The target is an L,D-TPase catalytic domain-containing protein from Verrucomicrobiota.

Target sequence, possibly a single domain of the protein: MVNELVAPSDSGDSEVLVDIGGQYVHLLTNGRPVKSWPASTSKFGIGFEPGSNKTPTGNFLVSEKIGADAPLWTEFQSRQPTGHIAEPGGEQDGILSRILWLDGIDEENANTKSRYIYFHGTNREDLIGTPASHGCVRLRNADIAELFDLIPIGTRVRIA

Starting minibinder sequence: QKKKKLIVTFEGKEYELEIDAEKLDNQKRKVKDAEIQYSLNDDKMIQVSVKRKDGTKGEGNAKFDEDEVKVTDKRDKNSKSQ

The two are predicted to dock like this:
């Protein structure tokens, strides 16, 4: 563990920005990007309604982190490891490696957790960088694992 | 290509939908006094919202293998998650 825990100065804590227009996730410290990863948000655009397959916007917290002990590419179903290690490709997207479960803190996105909106890894890393999801924020498997290790539960997330 | 029935229950009223297992992205259906939006998400859950003409709204979900989705109004009557 060579990572230095960032003791907060007066500048505040880390936060995560999902840039929908750019299809990136940025980790910000004191308002400045310190790491960035390409991502995929919904191919149906932004929105809040269950059943829309759209990515919600606004302000969120990381409410739960799942998969800390799993090998990369571990498949999850209903937030439980299935025991399967996925292979790249395939026709359907899987929820792989790590899950960061979002909880909305604005009135209009307060249903985010019950919509099961996550950051997660994917077997379709070939699509990362373009809108391809059904609402979640997908990252490459190594990238979601890195992000997962850098942020605690309660980290603020903004999607815009 | 196989169709299945989904019963959406909201405040004691049932709405019956015939859904196409191959067309579950971003779907909308008008049923009597309501518009029902539904889809399958990446977690293999059917997500549903119901908006009635009188302004009442509800949300719910179920696993794809289930035949029923119970919808509740979580905004006005009893807020809060927990």
């Amino acid at each position: 563990m060579v990572n230095e825990l960032v003791a907060p100065s007066d500048s505040g804590d880390s936060e995560v920005l999902v840039d929908i227009g750019g299809q990136y996730v940025h980790l910000l410290t004191n308002g400045r990007p310190v790491k960035s990863w390409p991502a995929s948000t919904s191919k149906f655009g932004i929105g809040f309604e269950p059943g829309s397959n759209k990515t919600p916007t606004g302000n969120f917290l990381v409410s739960e982190k799942i998969g800390a002990d799993a090998p990369l590419w571990t498949e999850f179903q209903s937030r439980q490891p299935t025991g399967h290690i996925a292979e790249p490709g395939g026709e359907q997207d899987g929820i792989l490696s790590r899950i960061l479960w979002l909880d909305g803190i604005d009135e209009e996105n307060a249903n985010t957790k019950s919509r099961y909106i996550y950051f997660h890894g994917t077997n379709r890393e070939d699509l990362i960088g373009t809108p391809a999801s059904h609402g979640c924020v997908r990252l490459r498997n190594a990238d979601i694992a890195e992000l997962f290790d850098l942020i605690p539960i309660g980290t603020r997330v903004r999607i815009a | 290509q196989k169709k299945k029935k989904l019963i959406v229950t909201f405040e004691g009223k049932e709405y019956e939908l015939e859904i196409d297992a191959e067309k579950l992205d971003n779907q909308k259906r008008k049923v009597k006094d309501a518009e029902i939006q539904y889809s399958l998400n990446d977690d293999k859950m059917i997500q549903v919202s119901v908006k009635r003409k009188d302004g009442t709204k509800g949300e719910g979900n179920a696993k794809f293998d289930e035949d029923e989705v119970k919808v509740t109004d979580k905004r006005d009557k009893n807020s809060k998650s927990q």

All structures and outcomes here are computed predictions, and none has been confirmed by experiment.

## Variant 1: N41Q+D43R

Against the target, the N41Q+D43R variant is predicted to perform far worse than the parent sequence, here the starting design. No reliable complex emerges, and both mutations are dropped. The binder's loop residue D43 forms a salt bridge with target R79 and hydrogen bonds with Y118 and the S78 backbone. Arginine would put a positive charge beside R79, a likely source of trouble, though lengthening the lightly engaged strand residue N41 may also contribute.

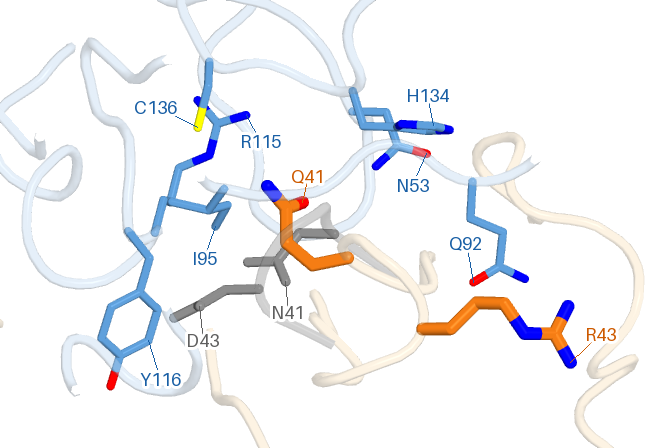
D43R and N41Q laid onto the parent's pose near target N53, I95, R115 and Y116, with old side chains gray, new ones orange and target residues blue. Here and below, any dashes link polar atoms that lie close in one sampled model; some don't hold up in repeat predictions, and the text doesn't count them.

## Variant 2: Q37M+E59L

The Q37M+E59L variant is a drop, with far weaker predicted binding and no dependable placement on the target. In the parent, binder strand residue Q37 lies against target G51 and S52, while E59, on another strand, rests on target P50 and hydrogen-bonds to N111. Both replacements are hydrophobic and give up side-chain hydrogen bonding, which may suit this partly polar surface poorly.

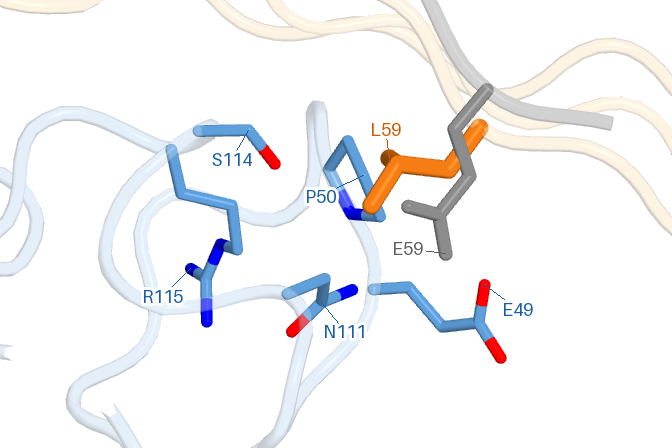
E59L overlaid on the parent's pose, near target E49, P50 and N111.

## Variant 3: E59D+F64L

E59D+F64L appears to improve binding in the model, and the variant becomes the parent sequence. The shorter binder D59 stays against target P50 but loses the hydrogen bond to N111, so that bond seems dispensable. Binder loop position 64 has no consistent target contact as either residue.

Elsewhere, binder D42 gains a hydrogen bond to target H120 and no longer sits close to the like-charged D93, while binder Q47 eases off P50. Better seating of D42 could explain the gain, but either mutation could be behind it.

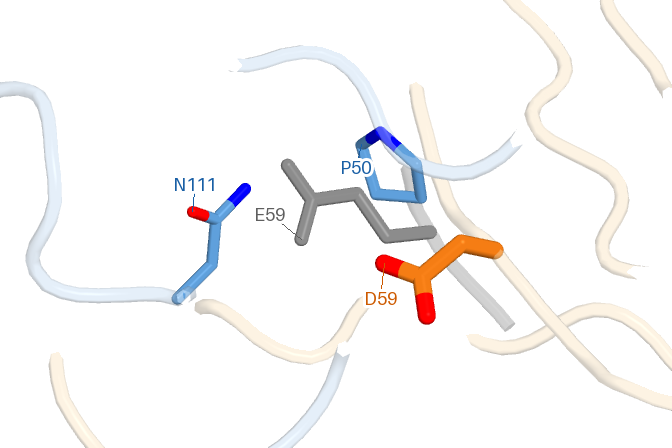
E59D beside target P50 and N111.

## Variant 4: D43Q+Q47L

With D43Q+Q47L, predicted affinity falls sharply and the model cannot place the binder with confidence, so the parent stays. Glutamine can still form hydrogen bonds, but it lacks the charge that binder D43 uses to pair with target R79. Binder strand residue Q47 only grazes the target in this parent, making the lost salt bridge the likelier cause.

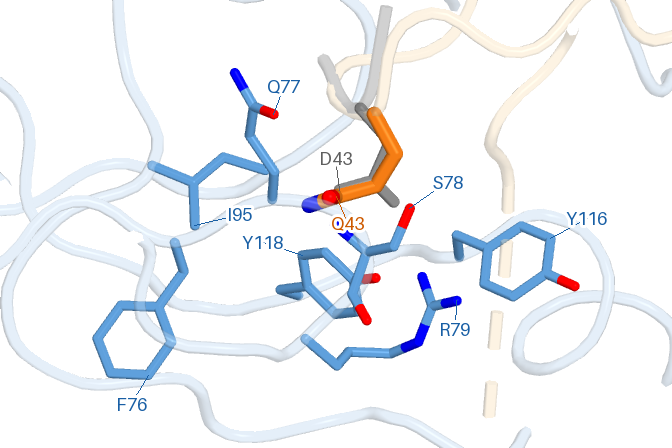
D43Q superimposed on the parent's pose, near target S78, R79 and Y118.

## Variant 5: D42G+S49Y

Predicted binding under D42G+S49Y is severely impaired, with no trustworthy complex, and the pair is discarded. Binder loop residue D42 forms a salt bridge with target R138, hydrogen-bonds to H120 and H134, and lies against I95 and C136. Glycine removes the side chain that does this work. Tyrosine may also be too bulky where binder strand residue S49 hydrogen-bonds to the backbone of target P50.

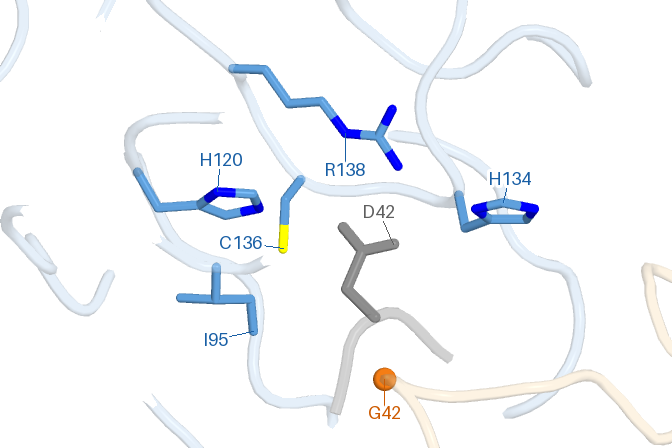
D42G laid onto the parent's pose, among target I95, H120, H134, C136 and R138.

## Variant 6: D25T+D43S

Against the target, the D25T+D43S variant is expected to perform far worse than the parent sequence, which is retained. Its bound position is uncertain. Each mutation removes a loop acid from a salt bridge: binder D25 pairs with target K43 while leaning on F44, and binder D43 pairs with target R79. Small hydroxyl side chains probably cannot stand in for these charges, though the two effects are not separated.

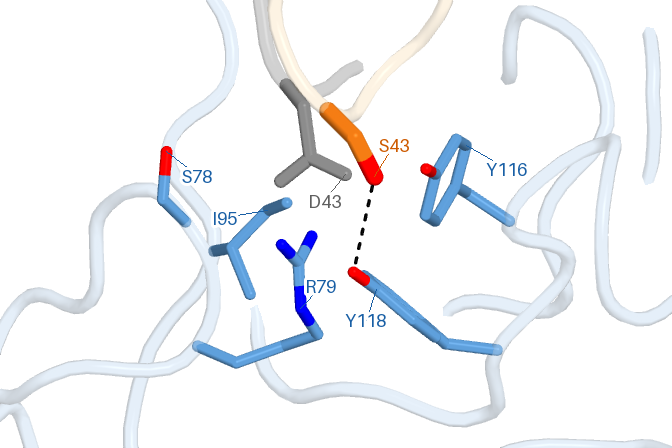
D43S with target S78, R79, I95 and Y118.

## Variant 7: D59G+N61S

The D59G+N61S variant is a drop, predicted to bind the target more weakly. Binder G59 retains only a trace of the aspartate's contact with target P50, and position 61, on the same strand, stays marginal near target Y116. Binder N41 gains a hydrogen bond to the target's R115 backbone and binder Q47 returns to P50, but binder D42 loses its bond to H120 and is again close to D93. This reverses the shift in variant 3, supporting the idea that the seating of position 42 matters.

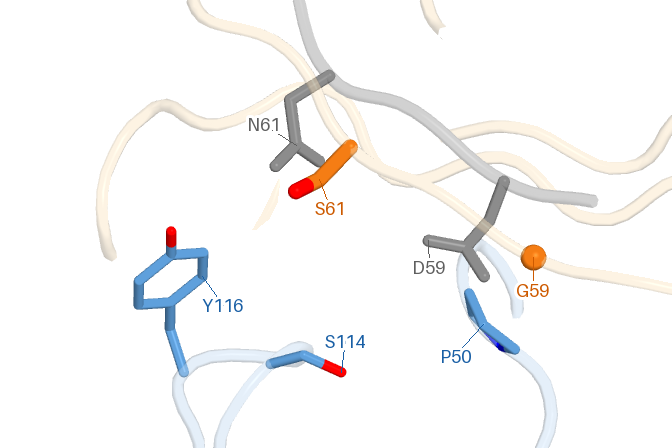
D59G and N61S near target P50, S114 and Y116.

## Variant 8: S39G+D42E

S39G+D42E appears to strengthen predicted binding, and both mutations are carried into the new parent sequence. On the binder strand, S39 hydrogen-bonds to target N53 and the G51 backbone, whereas G39 makes a direct backbone-to-backbone bond with G51. Losing the side chain may let the chains approach more closely.

Binder E42 keeps the links to target R138, H120, I95 and C136, and now lies against H134 and bonds to its backbone. Binder D25 also settles against H134. The longer acid may fill the site better despite being near target D93, but the credit cannot be divided between the mutations.

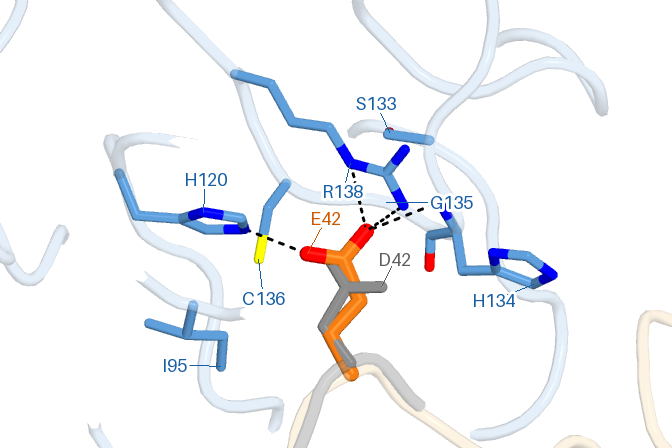
D42E among target I95, H120, H134, C136 and R138.

## Variant 9: N26S+K44T

With N26S+K44T, modelled affinity falls, and the parent is kept. Binder loop residue N26 rests on target F44 and hydrogen-bonds to the S52 backbone. Serine gives up both, turning to G51 for a hydrogen bond while keeping the backbone link to N53. Binder strand position 44 is peripheral as lysine or threonine. Binder D25 trades its packing against H134 for a salt bridge with target K43, and binder D43 adds contacts with S78 and I95. These gains apparently do not make up for the losses around F44 and H134.

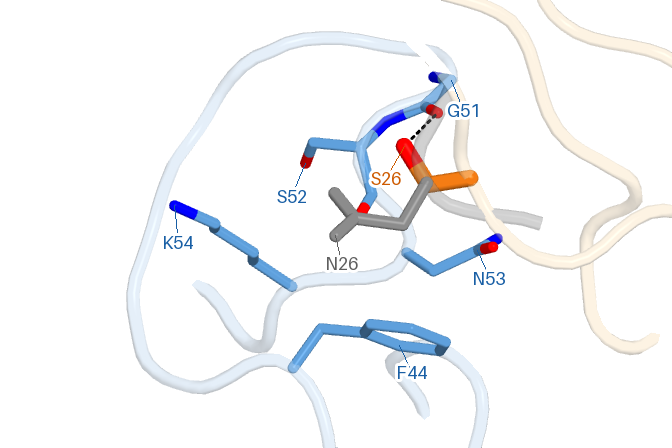
N26S beside target F44, G51, S52 and N53.

## Variant 10: D25N+N26E

Computed binding under D25N+N26E is greatly impaired, so neither mutation is kept. Binder N25 still touches target F44 but loses the aspartate's packing and hydrogen bond with H134. Binder E26 merely rests against target S52, without the F44 contact or the hydrogen bonds to S52 and N53. Moving the negative charge along by one residue seems to undo much of this loop's grip.

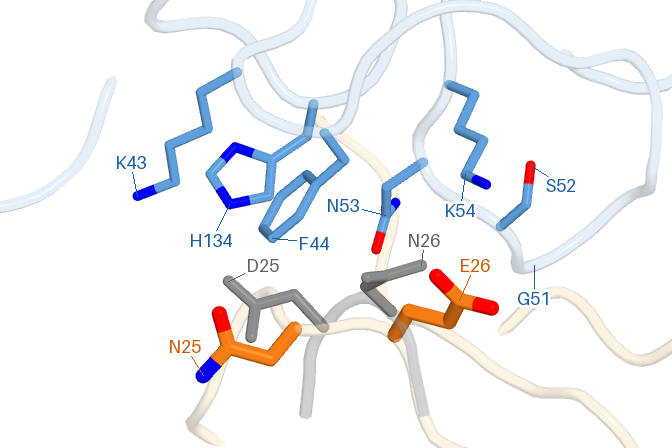
N26E and D25N near target F44, S52, N53 and H134.

## Variant 11: N41F+D59A

Against the target, the N41F+D59A variant is predicted to perform much worse than the parent sequence and is set aside. No convincing bound arrangement is found. Binder N41 only brushes target N53, R115 and Y116, but it sits between the engaged L40 and E42, where an aromatic ring could disturb both neighbours. Alanine at binder position 59 also leaves less side chain to meet target P50.

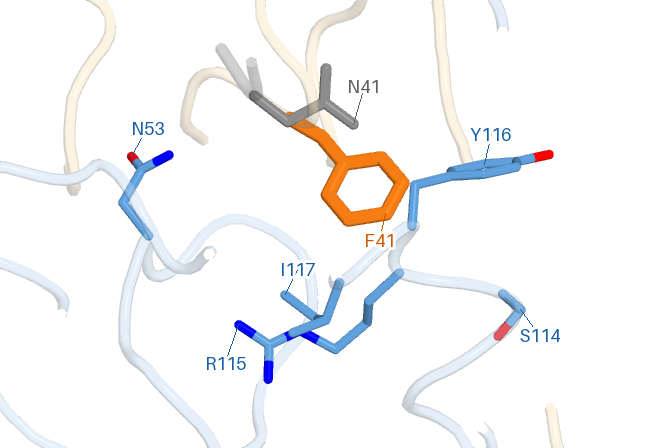
N41F overlaid on the parent's pose, near target N53, R115 and Y116.

## Variant 12: K3E+G39S

The K3E+G39S variant is a drop, with a large predicted loss of binding. Binder position 3, on the first strand, has no lasting target contact before or after. Binder S39 recovers its bonds to target G51 and N53 in place of glycine's backbone pairing, while binder S49 gains packing against P50 and D25 loses it against H134. This hints that glycine suits position 39 alongside E42. However, serine served in earlier parents, the contacts do not explain so large a loss, and K3E may act indirectly.

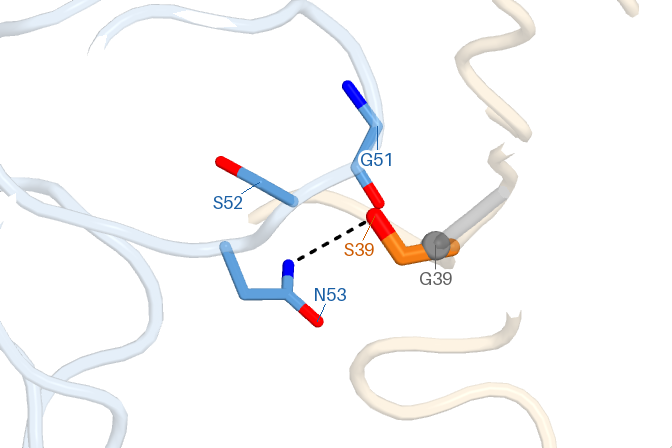
G39S beside target G51, S52 and N53.

## Variant 13: D43E+Q47N

D43E+Q47N appears to impair binding in the model, leaving the parent unchanged. Binder E43 keeps the interactions with target R79 and Y118, exchanges a bond to Q77 for one to the S78 backbone, and reaches I95 and Y116. Binder N47 touches target P50 as glutamine does. Nearby, binder E42 gains a bond to the C136 backbone but slips off I95, and binder N26 loses its bond to S52. Keeping the charge may limit the damage, while the extra length may displace the loop.

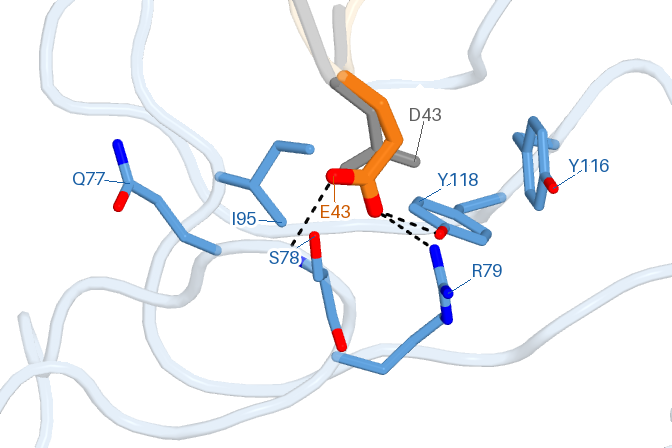
D43E with target Q77, S78, R79, Y116 and Y118.

## Variant 14: E42R+Q47K

With E42R+Q47K, expected affinity falls steeply and the binding geometry becomes unreliable, so the variant is rejected. Arginine at binder position 42 might seem a match for target D93, but it replaces the acid that pairs with R138 and probably repels that residue. Lysine at binder position 47 adds another positive charge where glutamine lies against target P50.

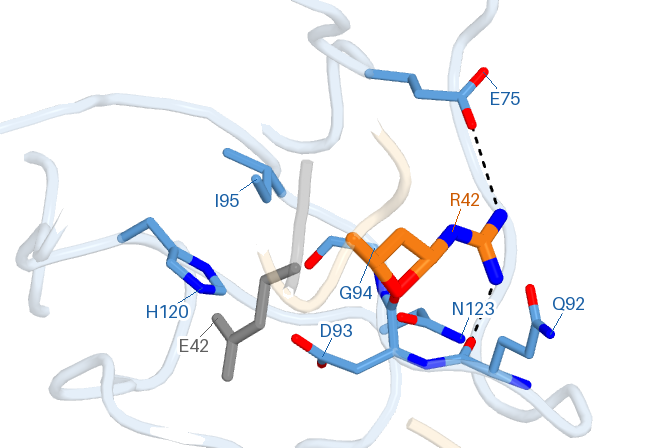
E42R near target Q92, D93, I95 and H120.

## Variant 15: D25A+Q47K

Predicted binding under D25A+Q47K is heavily impaired, with no well-defined complex, and the parent stands. Alanine cannot make binder D25's hydrogen bond to target H134 and offers less surface to F44. Q47K is shared with the previous variant, however, so the lysine could contribute to both losses, perhaps because target R115 is nearby.

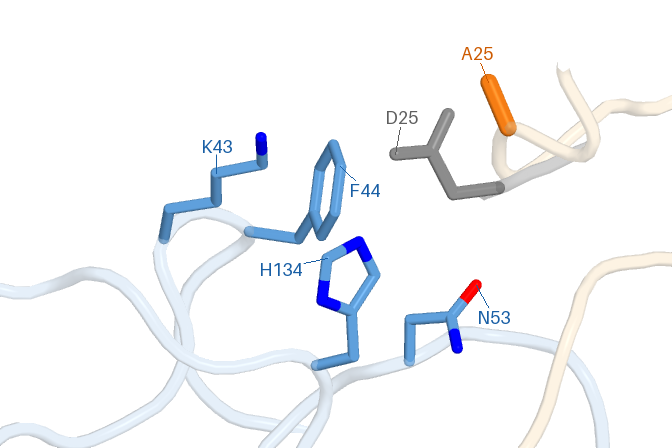
D25A superimposed on the parent's pose, near target K43, F44 and H134.

## Variant 16: L24F+E42K

Against the target, the L24F+E42K variant is modelled as far worse than the parent sequence and is not kept. The binder finds no dependable position. Lysine reverses binder E42's charge beside target R138, this time without Q47K, strengthening the case against a base here. Binder loop residue L24 only skims target N53, though a larger ring could disturb the adjoining D25 and N26.

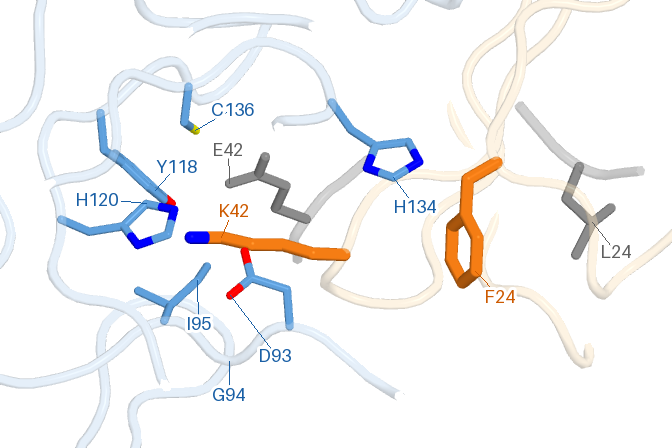
E42K and L24F laid onto the parent's pose, with target D93, I95, H120 and H134.

## Variant 17: E42H+D59I

The E42H+D59I variant is a drop, with much weaker computed binding. Binder H42 lies against target I95, Y116 and Y118 and bonds to the Y116 backbone, abandoning R138, H120, H134 and C136. Binder D43 loses its packing against Y118, and binder N26 its bond to S52. Since binder I59 still meets target P50, the loss of the acid at position 42 is the likelier explanation.

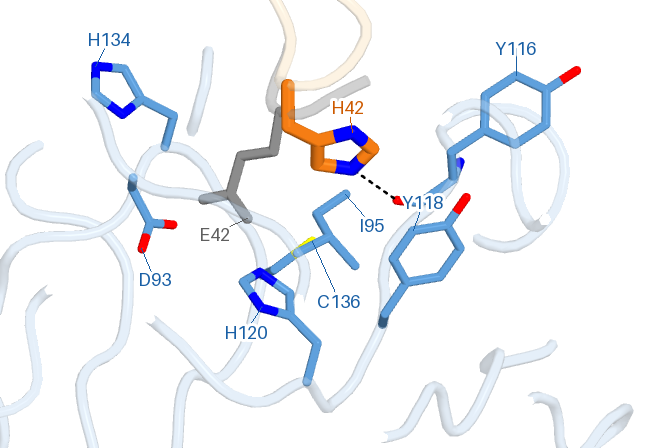
E42H among target I95, Y116, Y118, H120 and H134.

## What this target wants

The best design is variant 8, which carries S39G+D42E+E59D+F64L. It has a confidently modelled interface and is predicted to bind far better than the starting design.

Final sequence: QKKKKLIVTFEGKEYELEIDAEKLDNQKRKVKDAEIQYGLNEDKMIQVSVKRKDGTKGDGNAKLDEDEVKVTDKRDKNSKSQ

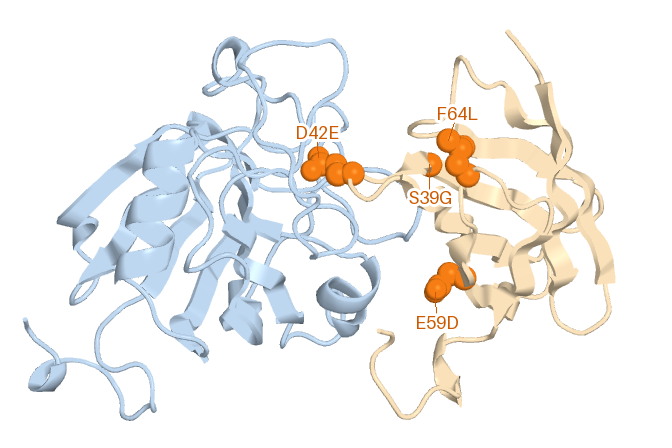
The final complex, with the target pale blue, the binder pale orange and side chains that differ from the start as orange spheres.

The predictions favor a pair of acids in one binder loop: glutamate at 42 for target R138, H120 and H134, and aspartate at 43 for target R79 and Y118. In another loop they favor binder D25 against target F44 and H134, with binder N26 meeting F44, S52 and N53.

Along the target's P50 to N53 loop, the preference is for backbone hydrogen bonds and modest side chains. Binder G39 pairs with target G51 and binder L40 with N53, while binder Q37 rests on S52. Binder Q47, S49 and D59 gather around target P50, and binder M45 lies against target Y116.

The predictions argue against neutral or basic residues at binder positions 42 and 43, and against replacing D25 or N26. Aromatic rings at 24, 41 or 49, lysine at 47, and glycine or hydrophobic residues at 59 also appear only in poorer variants. Because every variant changes two residues, each preference is an inference, best supported at positions 42 and 43, where several different replacements point the same way.